# A minibinder against a Nitratireductor receiver protein

Our starting design was an 89-residue minibinder that laid its second and third helices against a response regulator receiver protein from Nitratireductor.

The starting design: SKLDQAKKLLIELVKEQKVEAEKANMEEKDREKFLRLLDKIIEEFDKAETPEKLESVAKLLPIYVKKFMGVDVSGIEKYVNEVLAIARQ

The target: MVKCSEVSHLVLAKDSVLNNPPLSGMRVLIVEEEAIVAMDIEELCKECGAEAVTIVTNRSHLTEDLLQPRPHVAILDTKMNGNSTHEFASLLHAASVPFVFASGYTADQAYFQEFPDSPVLEKPFANEHLLEVLVSLTAVRS

Structure prediction before any mutation:
């Protein structure tokens, strides 16, 4: 568990963030095959003011329909069902949807190098680290 | 079946973690979130139809126990691996 004092200091040091939840009004797309992990991320995003959270746990649902309405930010697993999510990352990039890679222990460095502006978070990652990355990505695009 | 036997053992392990979460010194919001995640793990165990899926879910349990309770999980990890070996027989 992240220490309460560390979380409290981060939250208190960001007074403008407290008065305006850091993901307020944002549409977040979560591409994650493990439902438990997706639920953990969804709850964080909603606590931080996300207006909409879309979860995709099955590779067959990774289609352009997810871009209508366009997400403000996405969290993208590097593989689903043993297959790369590279094709969908290209769709996100083409649509100017910023995204962060959520990487398991079998990292694919060549994949990350094709998207140098997309941060990589190694699983398991701390909630505040994910939040910091999401806020950074949406601040540039808002 | 061996898969069903393994599921039952893993679900009982999660129920033990729920009991420990009720006793733990943590903020009530964190406890509620952790208990919801543990219930979701039970649901995913029930749905698992292959040893591979059971393994992927089971490996998450020690991660979340450590994240929320900050305790040593090596015993849980060892037990999970032993149960997963049953599922593959």
């Amino acid at each position: 568990m992240v220490k309460c004092s560390e979380v409290s200091h981060l939250v208190l040091a960001k007074d403008s963030v407290l008065n305006n939840p850091p993901l307020s009004g944002m549409r977040v797309l979560i591409v994650e095959e493990e439902a438990i992990v997706a639920m953990d991320i969804e709850e964080l995003c909603k606590e931080c003011g996300a207006e909409a959270v879309t979860i995709v746990t099955n590779r067959s649902h990774l289609t352009e329909d997810l871009l209508q309405p366009r997400p403000h930010v996405a969290i993208l697993d590097t593989k689903m069902n043993g297959n790369s999510t590279h094709e969908f990352a290209s769709l996100l990039h083409a649509a100017s949807v910023p995204f962060v890679f959520a990487s398991g222990y079998t990292a694919d460095q060549a994949y990350f190098q094709e998207f140098p502006d997309s941060p990589v978070l190694e699983k398991p990652f701390a909630n505040e680290h994910l939040l910091e990355v999401l806020v950074s990505l949406t601040a540039v695009r808002s | 079946s061996k898969l069903d036997q393994a599921k039952k053992l893993l679900i009982e392990l999660v129920k033990e973690q729920k009991v420990e979460a009720e006793k733990a010194n943590m903020e009530e919001k964190d406890r509620e979130k952790f208990l919801r995640l543990l219930d979701k793990i039970i649901e995913e165990f029930d749905k698992a139809e292959t040893p591979e899926k059971l393994e992927s879910v089971a490996k998450l349990l020690p991660i979340y126990v450590k994240k929320f309770m900050g305790v040593d999980v090596s015993g849980i990890e060892k037990y999970v691996n032993e149960v997963l070996a049953i599922a593959r027989q």

The target offered a nonpolar patch, Ile36, Val37 and Met39, bordered by acidic Glu34, Asp40 and Glu43. Every structure and binding outcome here was predicted by computer rather than measured. Each step began from the best design so far, the baseline, and all mutations were in the binder.

## Around the nonpolar patch

We began with isoleucine 63 to tyrosine, which presumably left binding on par with the baseline. On helix 3, isoleucine had no lasting target contact, and tyrosine only grazed the target's Pro124 and Phe125, apparently too lightly to matter. Ile63 stayed.

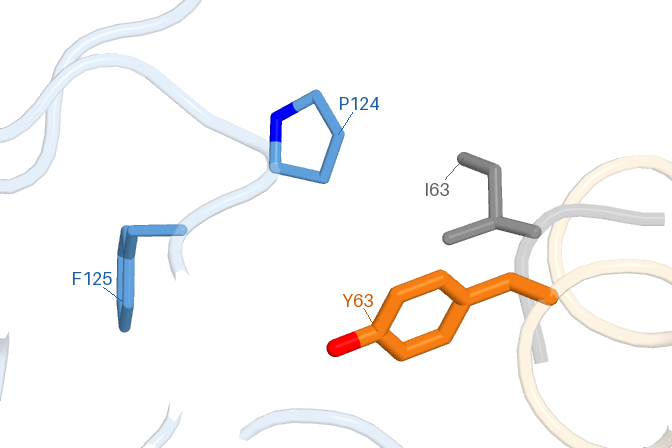
Isoleucine 63 to tyrosine near target Pro124 and Phe125, with the old side chain gray, the new one orange and target residues blue. Here and below, any dashes link polar atoms that lie close in one sampled model; the text counts only contacts that most of the models share.

Next came glutamate 44 to tyrosine, on helix 2, and the result was a large predicted loss. Glutamate had rested against the target's Ile36, whereas the variant could not be placed reliably. Perhaps the ring was too bulky there.

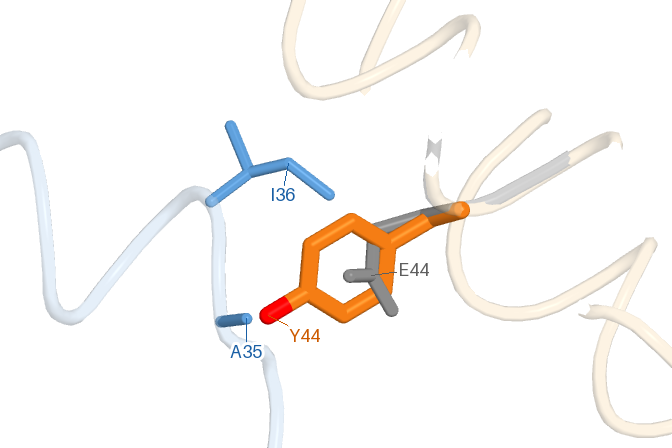
Glutamate 44 to tyrosine, overlaid on the baseline pose, near target Ala35 and Ile36.

For lysine 53 to tyrosine with methionine 69 to phenylalanine, predicted binding was far worse. No dependable arrangement emerged. Met69 had no regular target contact, so suspicion fell on removing Lys53's salt bridge to the target's Glu34.

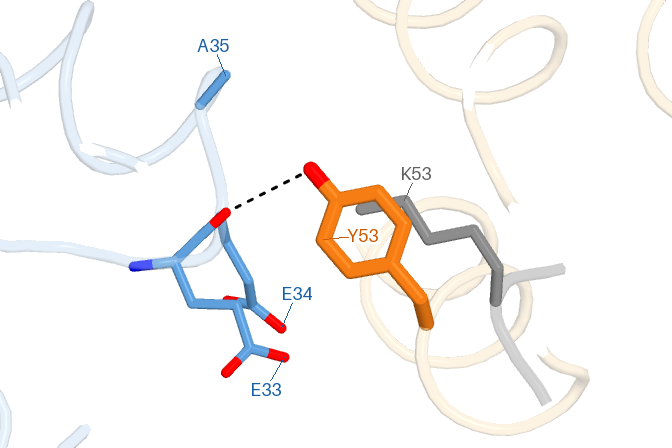
Lysine 53 to tyrosine beside target Glu33, Glu34 and Ala35.

## The face of helix 3

When we changed leucine 60 to asparagine and phenylalanine 68 to glutamate, binding was likely to be poorer. Leucine had covered the target's Glu34, Ile36 and Val37; polar asparagine reached only Ile36. Glu68 still met the target's Met1 but brought negative charge near its Asp40, which lost contact with the binder's Lys33 and Leu37.

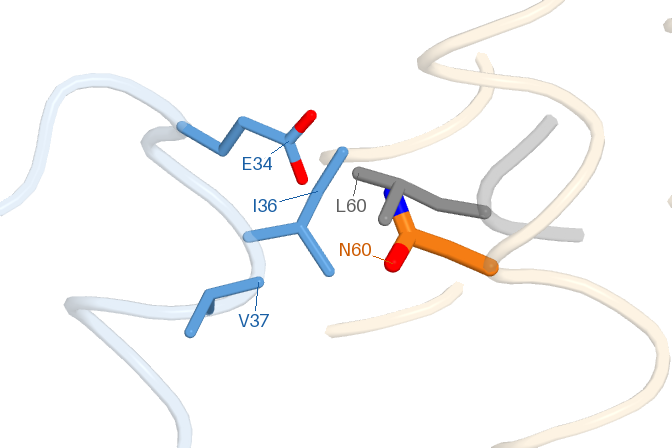
Leucine 60 to asparagine against target Glu34, Ile36 and Val37.

We then assessed aspartate 30 to glutamate with tyrosine 64 to glycine, and modelled binding was much weaker, with no clear placement. Asp30 had touched the target's Met1. Tyr64 had leaned on the target's Ile36 and hydrogen-bonded to its Asp40, and glycine had no side chain for either job.

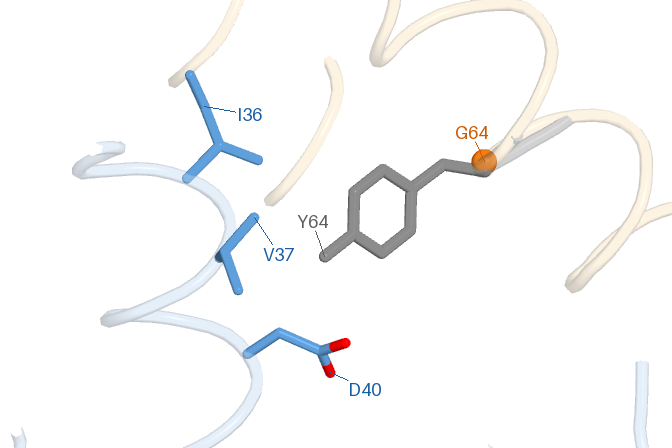
Tyrosine 64 to glycine, overlaid on the baseline pose, near target Ile36, Val37 and Asp40.

Leucine 60 to serine with phenylalanine 68 to tryptophan presumably made a far inferior binder. Its position became uncertain. Serine may have uncovered the nonpolar patch, or tryptophan may have crowded the target's Met1.

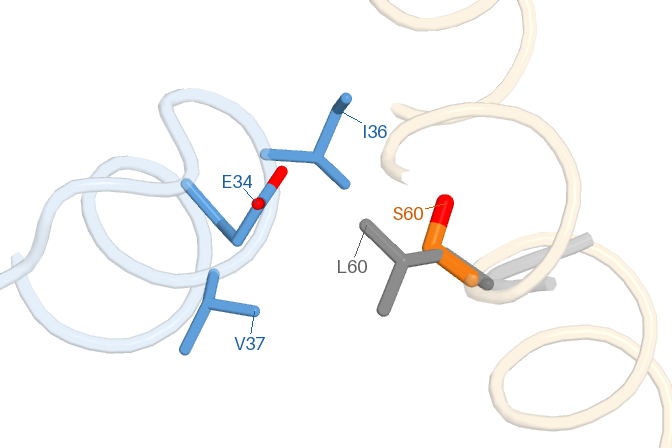
Leucine 60 to serine facing target Glu34, Ile36 and Val37.

We examined tyrosine 64 to arginine alone, and the prediction was a heavy loss, without a settled complex. Arginine could in principle pair with the target's Asp40, but charge apparently could not replace a ring that both covered Ile36 and offered a hydrogen bond.

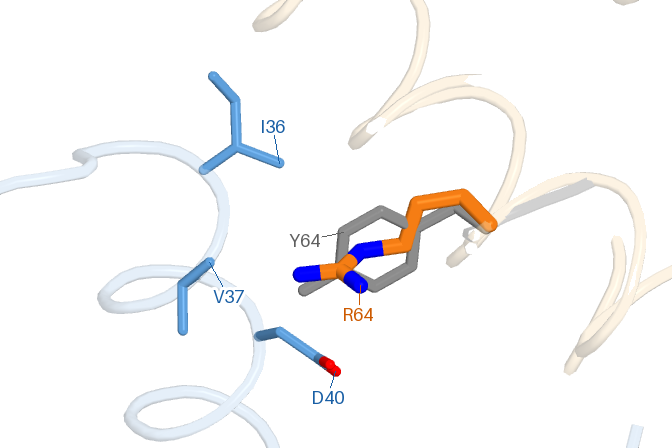
Tyrosine 64 to arginine, overlaid on the baseline pose, near target Ile36, Val37 and Asp40.

## Across both helices

For leucine 37 to phenylalanine with lysine 67 to valine, expected binding was far worse, and the fit was unresolved. Leu37 had lain against the target's Met39 and Asp40. Lys67 had formed a salt bridge with Asp40 and hydrogen bonds with the target's Asn127 and Met1 backbone. Valine could not supply that charge, though this step did not separate the mutations.

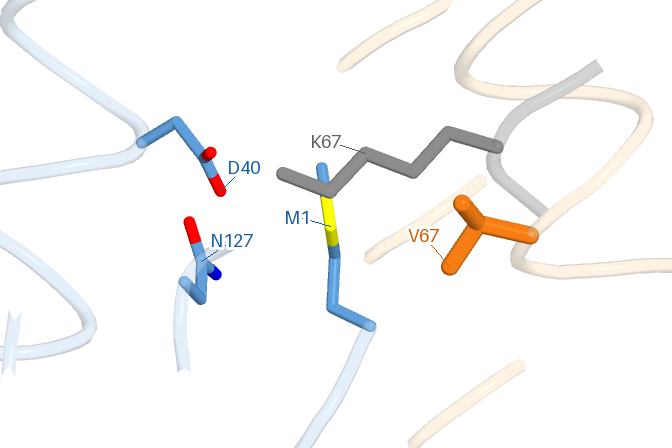
Lysine 67 to valine near target Met1, Asp40 and Asn127.

With glutamate 27 to leucine and serine 56 to alanine, binding was likely to be poorer. Position 27, in a loop, held no stable target contact either way, and position 56 lost only a faint touch on the target's Glu34. The contacts explained little here.

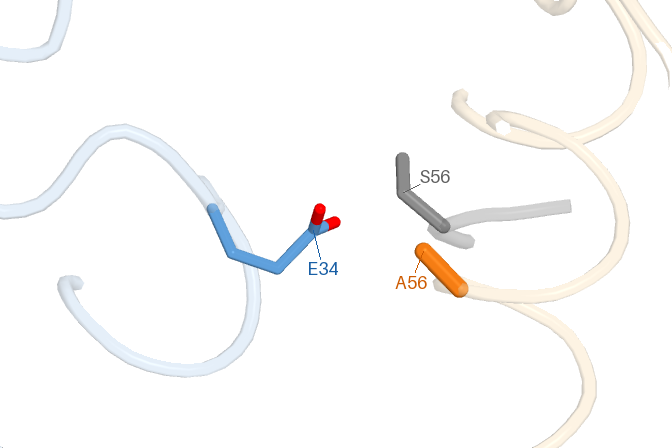
Serine 56 to alanine beside target Glu34.

The next variant carried leucine 37 to alanine and lysine 66 to arginine, and its computed binding was much weaker. It found no convincing placement. Lys66 had not engaged the target steadily, so the likelier cause was alanine's short reach toward the target's Met39 and Asp40.

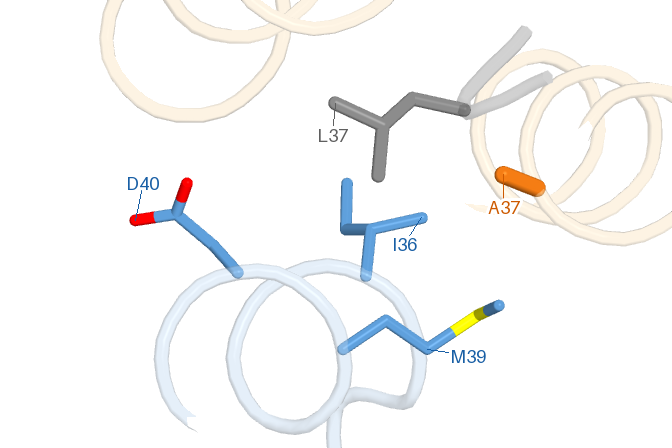
Leucine 37 to alanine near target Ile36, Met39 and Asp40.

Leucine 60 to alanine with methionine 69 to isoleucine presumably made binding inferior to the baseline. Alanine kept the target's Ile36 but lost Glu34 and Val37, while position 69 remained unengaged. A new contact between binder Glu44 and target Ala35 apparently did not compensate.

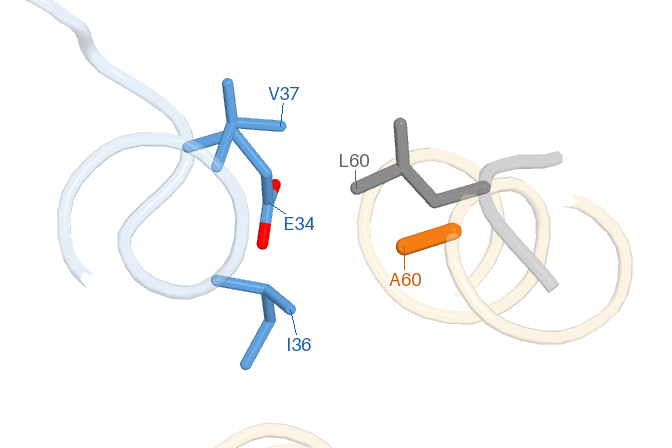
Leucine 60 to alanine against target Glu34, Ile36 and Val37.

We examined valine 57 to tyrosine with leucine 60 to histidine, and the result was a steep predicted loss. Both original side chains had pressed on the target's Ile36. Two larger, more polar rings may have fitted badly, but there was no trustworthy complex to inspect.

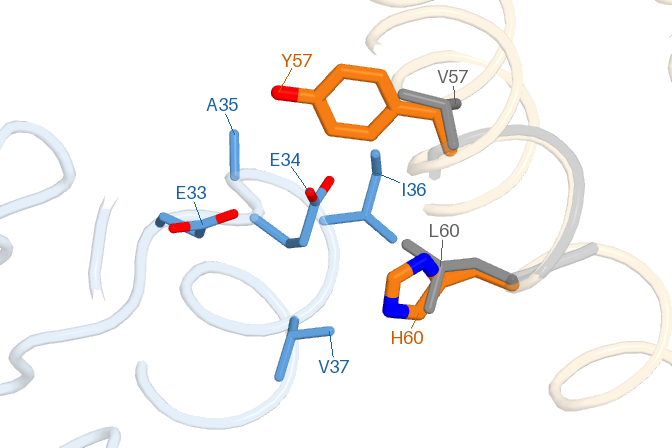
Valine 57 to tyrosine and leucine 60 to histidine, overlaid on the baseline pose, near target Glu33 through Val37.

## The acidic rim

For lysine 53 to arginine with glycine 70 to asparagine, predicted binding was better, and the pair entered the baseline. Arginine preserved the salt bridge to the target's Glu34, while loop position 70 had no persistent target contact before or after. The contacts did not reveal which mutation helped.

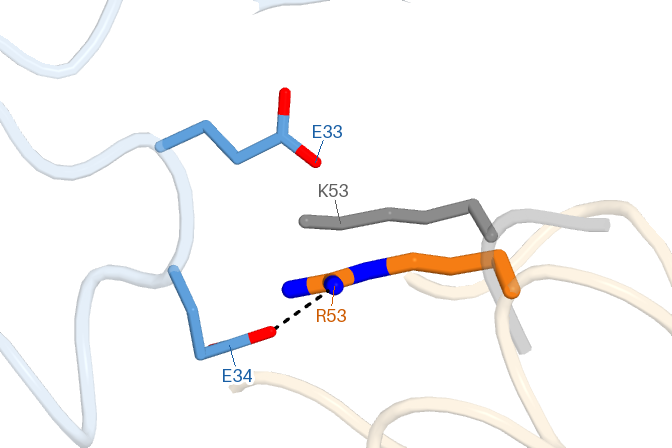
Lysine 53 to arginine beside target Glu33 and Glu34.

When we added lysine 33 to glutamate and valine 57 to isoleucine, binding was likely to be far poorer, with no reliable fit. In this baseline, Lys33 only brushed the target's Glu43 and Glu47, and Val57 its Ile36. Charge repulsion was a plausible cause, although isoleucine's extra bulk could have contributed.

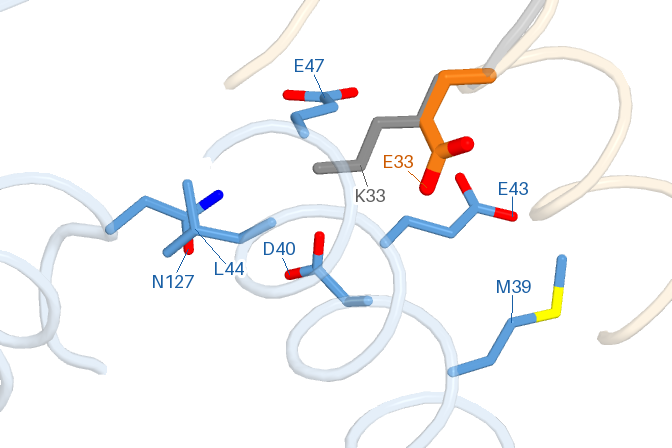
Lysine 33 to glutamate, overlaid on the baseline pose, near target Asp40, Glu43 and Glu47.

## The nonpolar patch and its borders

We assessed isoleucine 41 to phenylalanine alone, and its modelled binding was stronger, so it joined the baseline. Both side chains met the target's Ile36 from helix 2. The broader ring probably covered that nonpolar surface more fully.

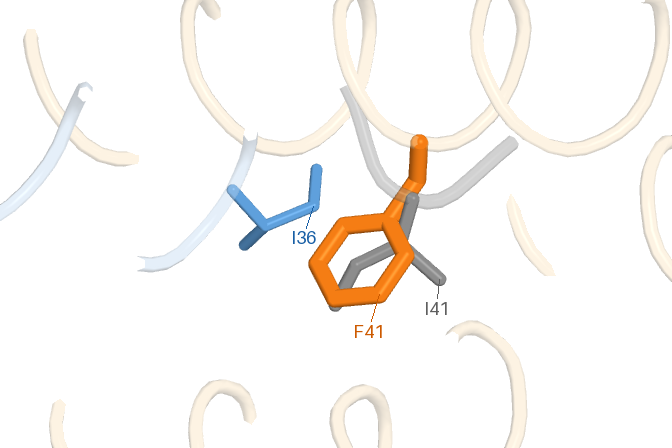
Isoleucine 41 to phenylalanine against target Ile36.

Arginine 53 to glutamate with leucine 60 to serine presumably made the binder far inferior. The charge reversal removed the salt bridge to the target's Glu34, and serine merely skimmed that residue, giving up Ile36 and Val37. Either loss could have mattered.

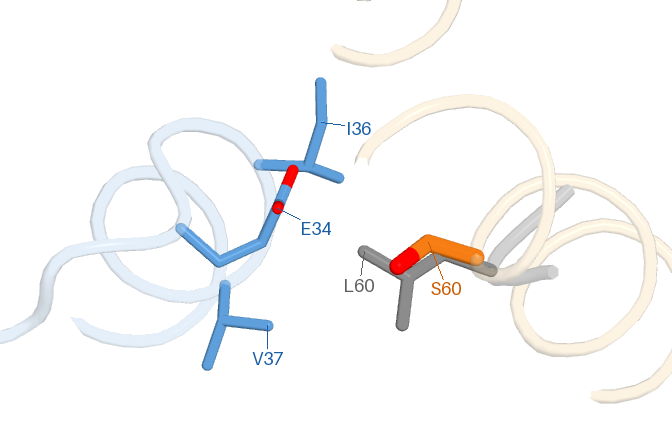
Leucine 60 to serine near target Glu34, Ile36 and Val37.

Then came arginine 53 to tyrosine with leucine 60 to tyrosine, and the result was a predicted loss. The salt bridge disappeared again. Tyr60 retained the target's Glu34 and Val37 but missed Ile36, which also lost contact with the binder's Glu44.

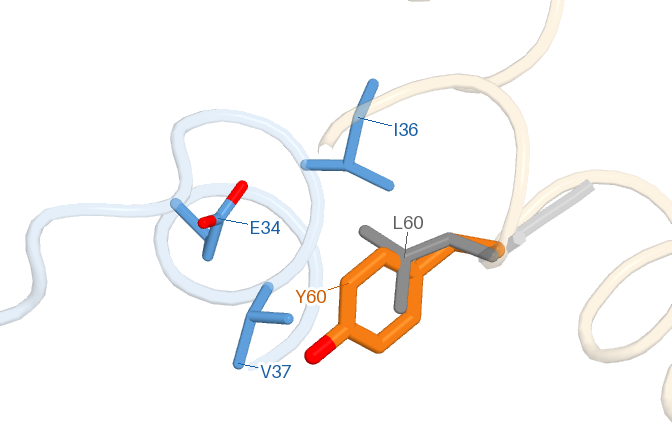
Leucine 60 to tyrosine near target Glu34, Ile36 and Val37.

For leucine 37 to phenylalanine with arginine 53 to lysine, expected binding was better, and both were kept. Baseline Leu37 had reached only the target's Met39; phenylalanine added Asp40 and Glu43. Lys53 maintained the bridge to target Glu34, which gained a hydrogen bond from binder Ser56. Neither mutation was isolated, but Phe37's earlier poor showing now seemed more likely due to Val67 or the different baseline.

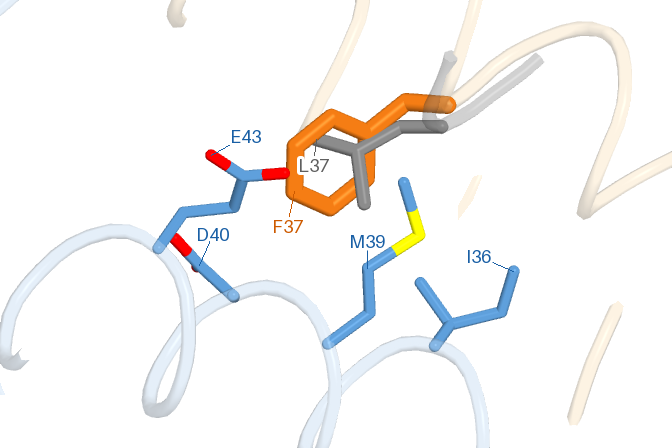
Leucine 37 to phenylalanine near target Ile36, Met39, Asp40 and Glu43.

## The whole interface

That step gave the best design, predicted to bind far better than the start. It carried Phe37, Phe41 and Asn70, with position 53 back at lysine.

The final design: SKLDQAKKLLIELVKEQKVEAEKANMEEKDREKFLRFLDKFIEEFDKAETPEKLESVAKLLPIYVKKFMNVDVSGIEKYVNEVLAIARQ

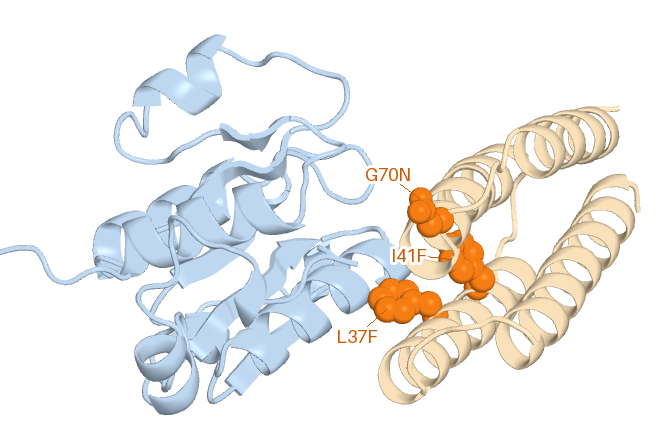
The final complex, with the target pale blue, the binder pale orange and side chains that differ from the start as orange spheres.

So what did this target want? The predictions favored nonpolar cover over its Ile36, Val37 and Met39, supplied by binder phenylalanines at 37 and 41, leucine at 60, and tyrosine at 64, which also hydrogen-bonded to target Asp40. Around that center, they favored positive binder side chains facing target acids: lysine or arginine at 53 for Glu34, supported by Ser56, and Lys67 for Asp40. Binder Arg36 paired with Glu43 but was never varied.

The predictions disfavored tyrosine at binder position 44 and arginine at 64. They also went against every variant that replaced Leu60, removed the positive charge at 53 or 67, or put glutamate at 33 or 68, although each of those carried a second mutation that could share the blame.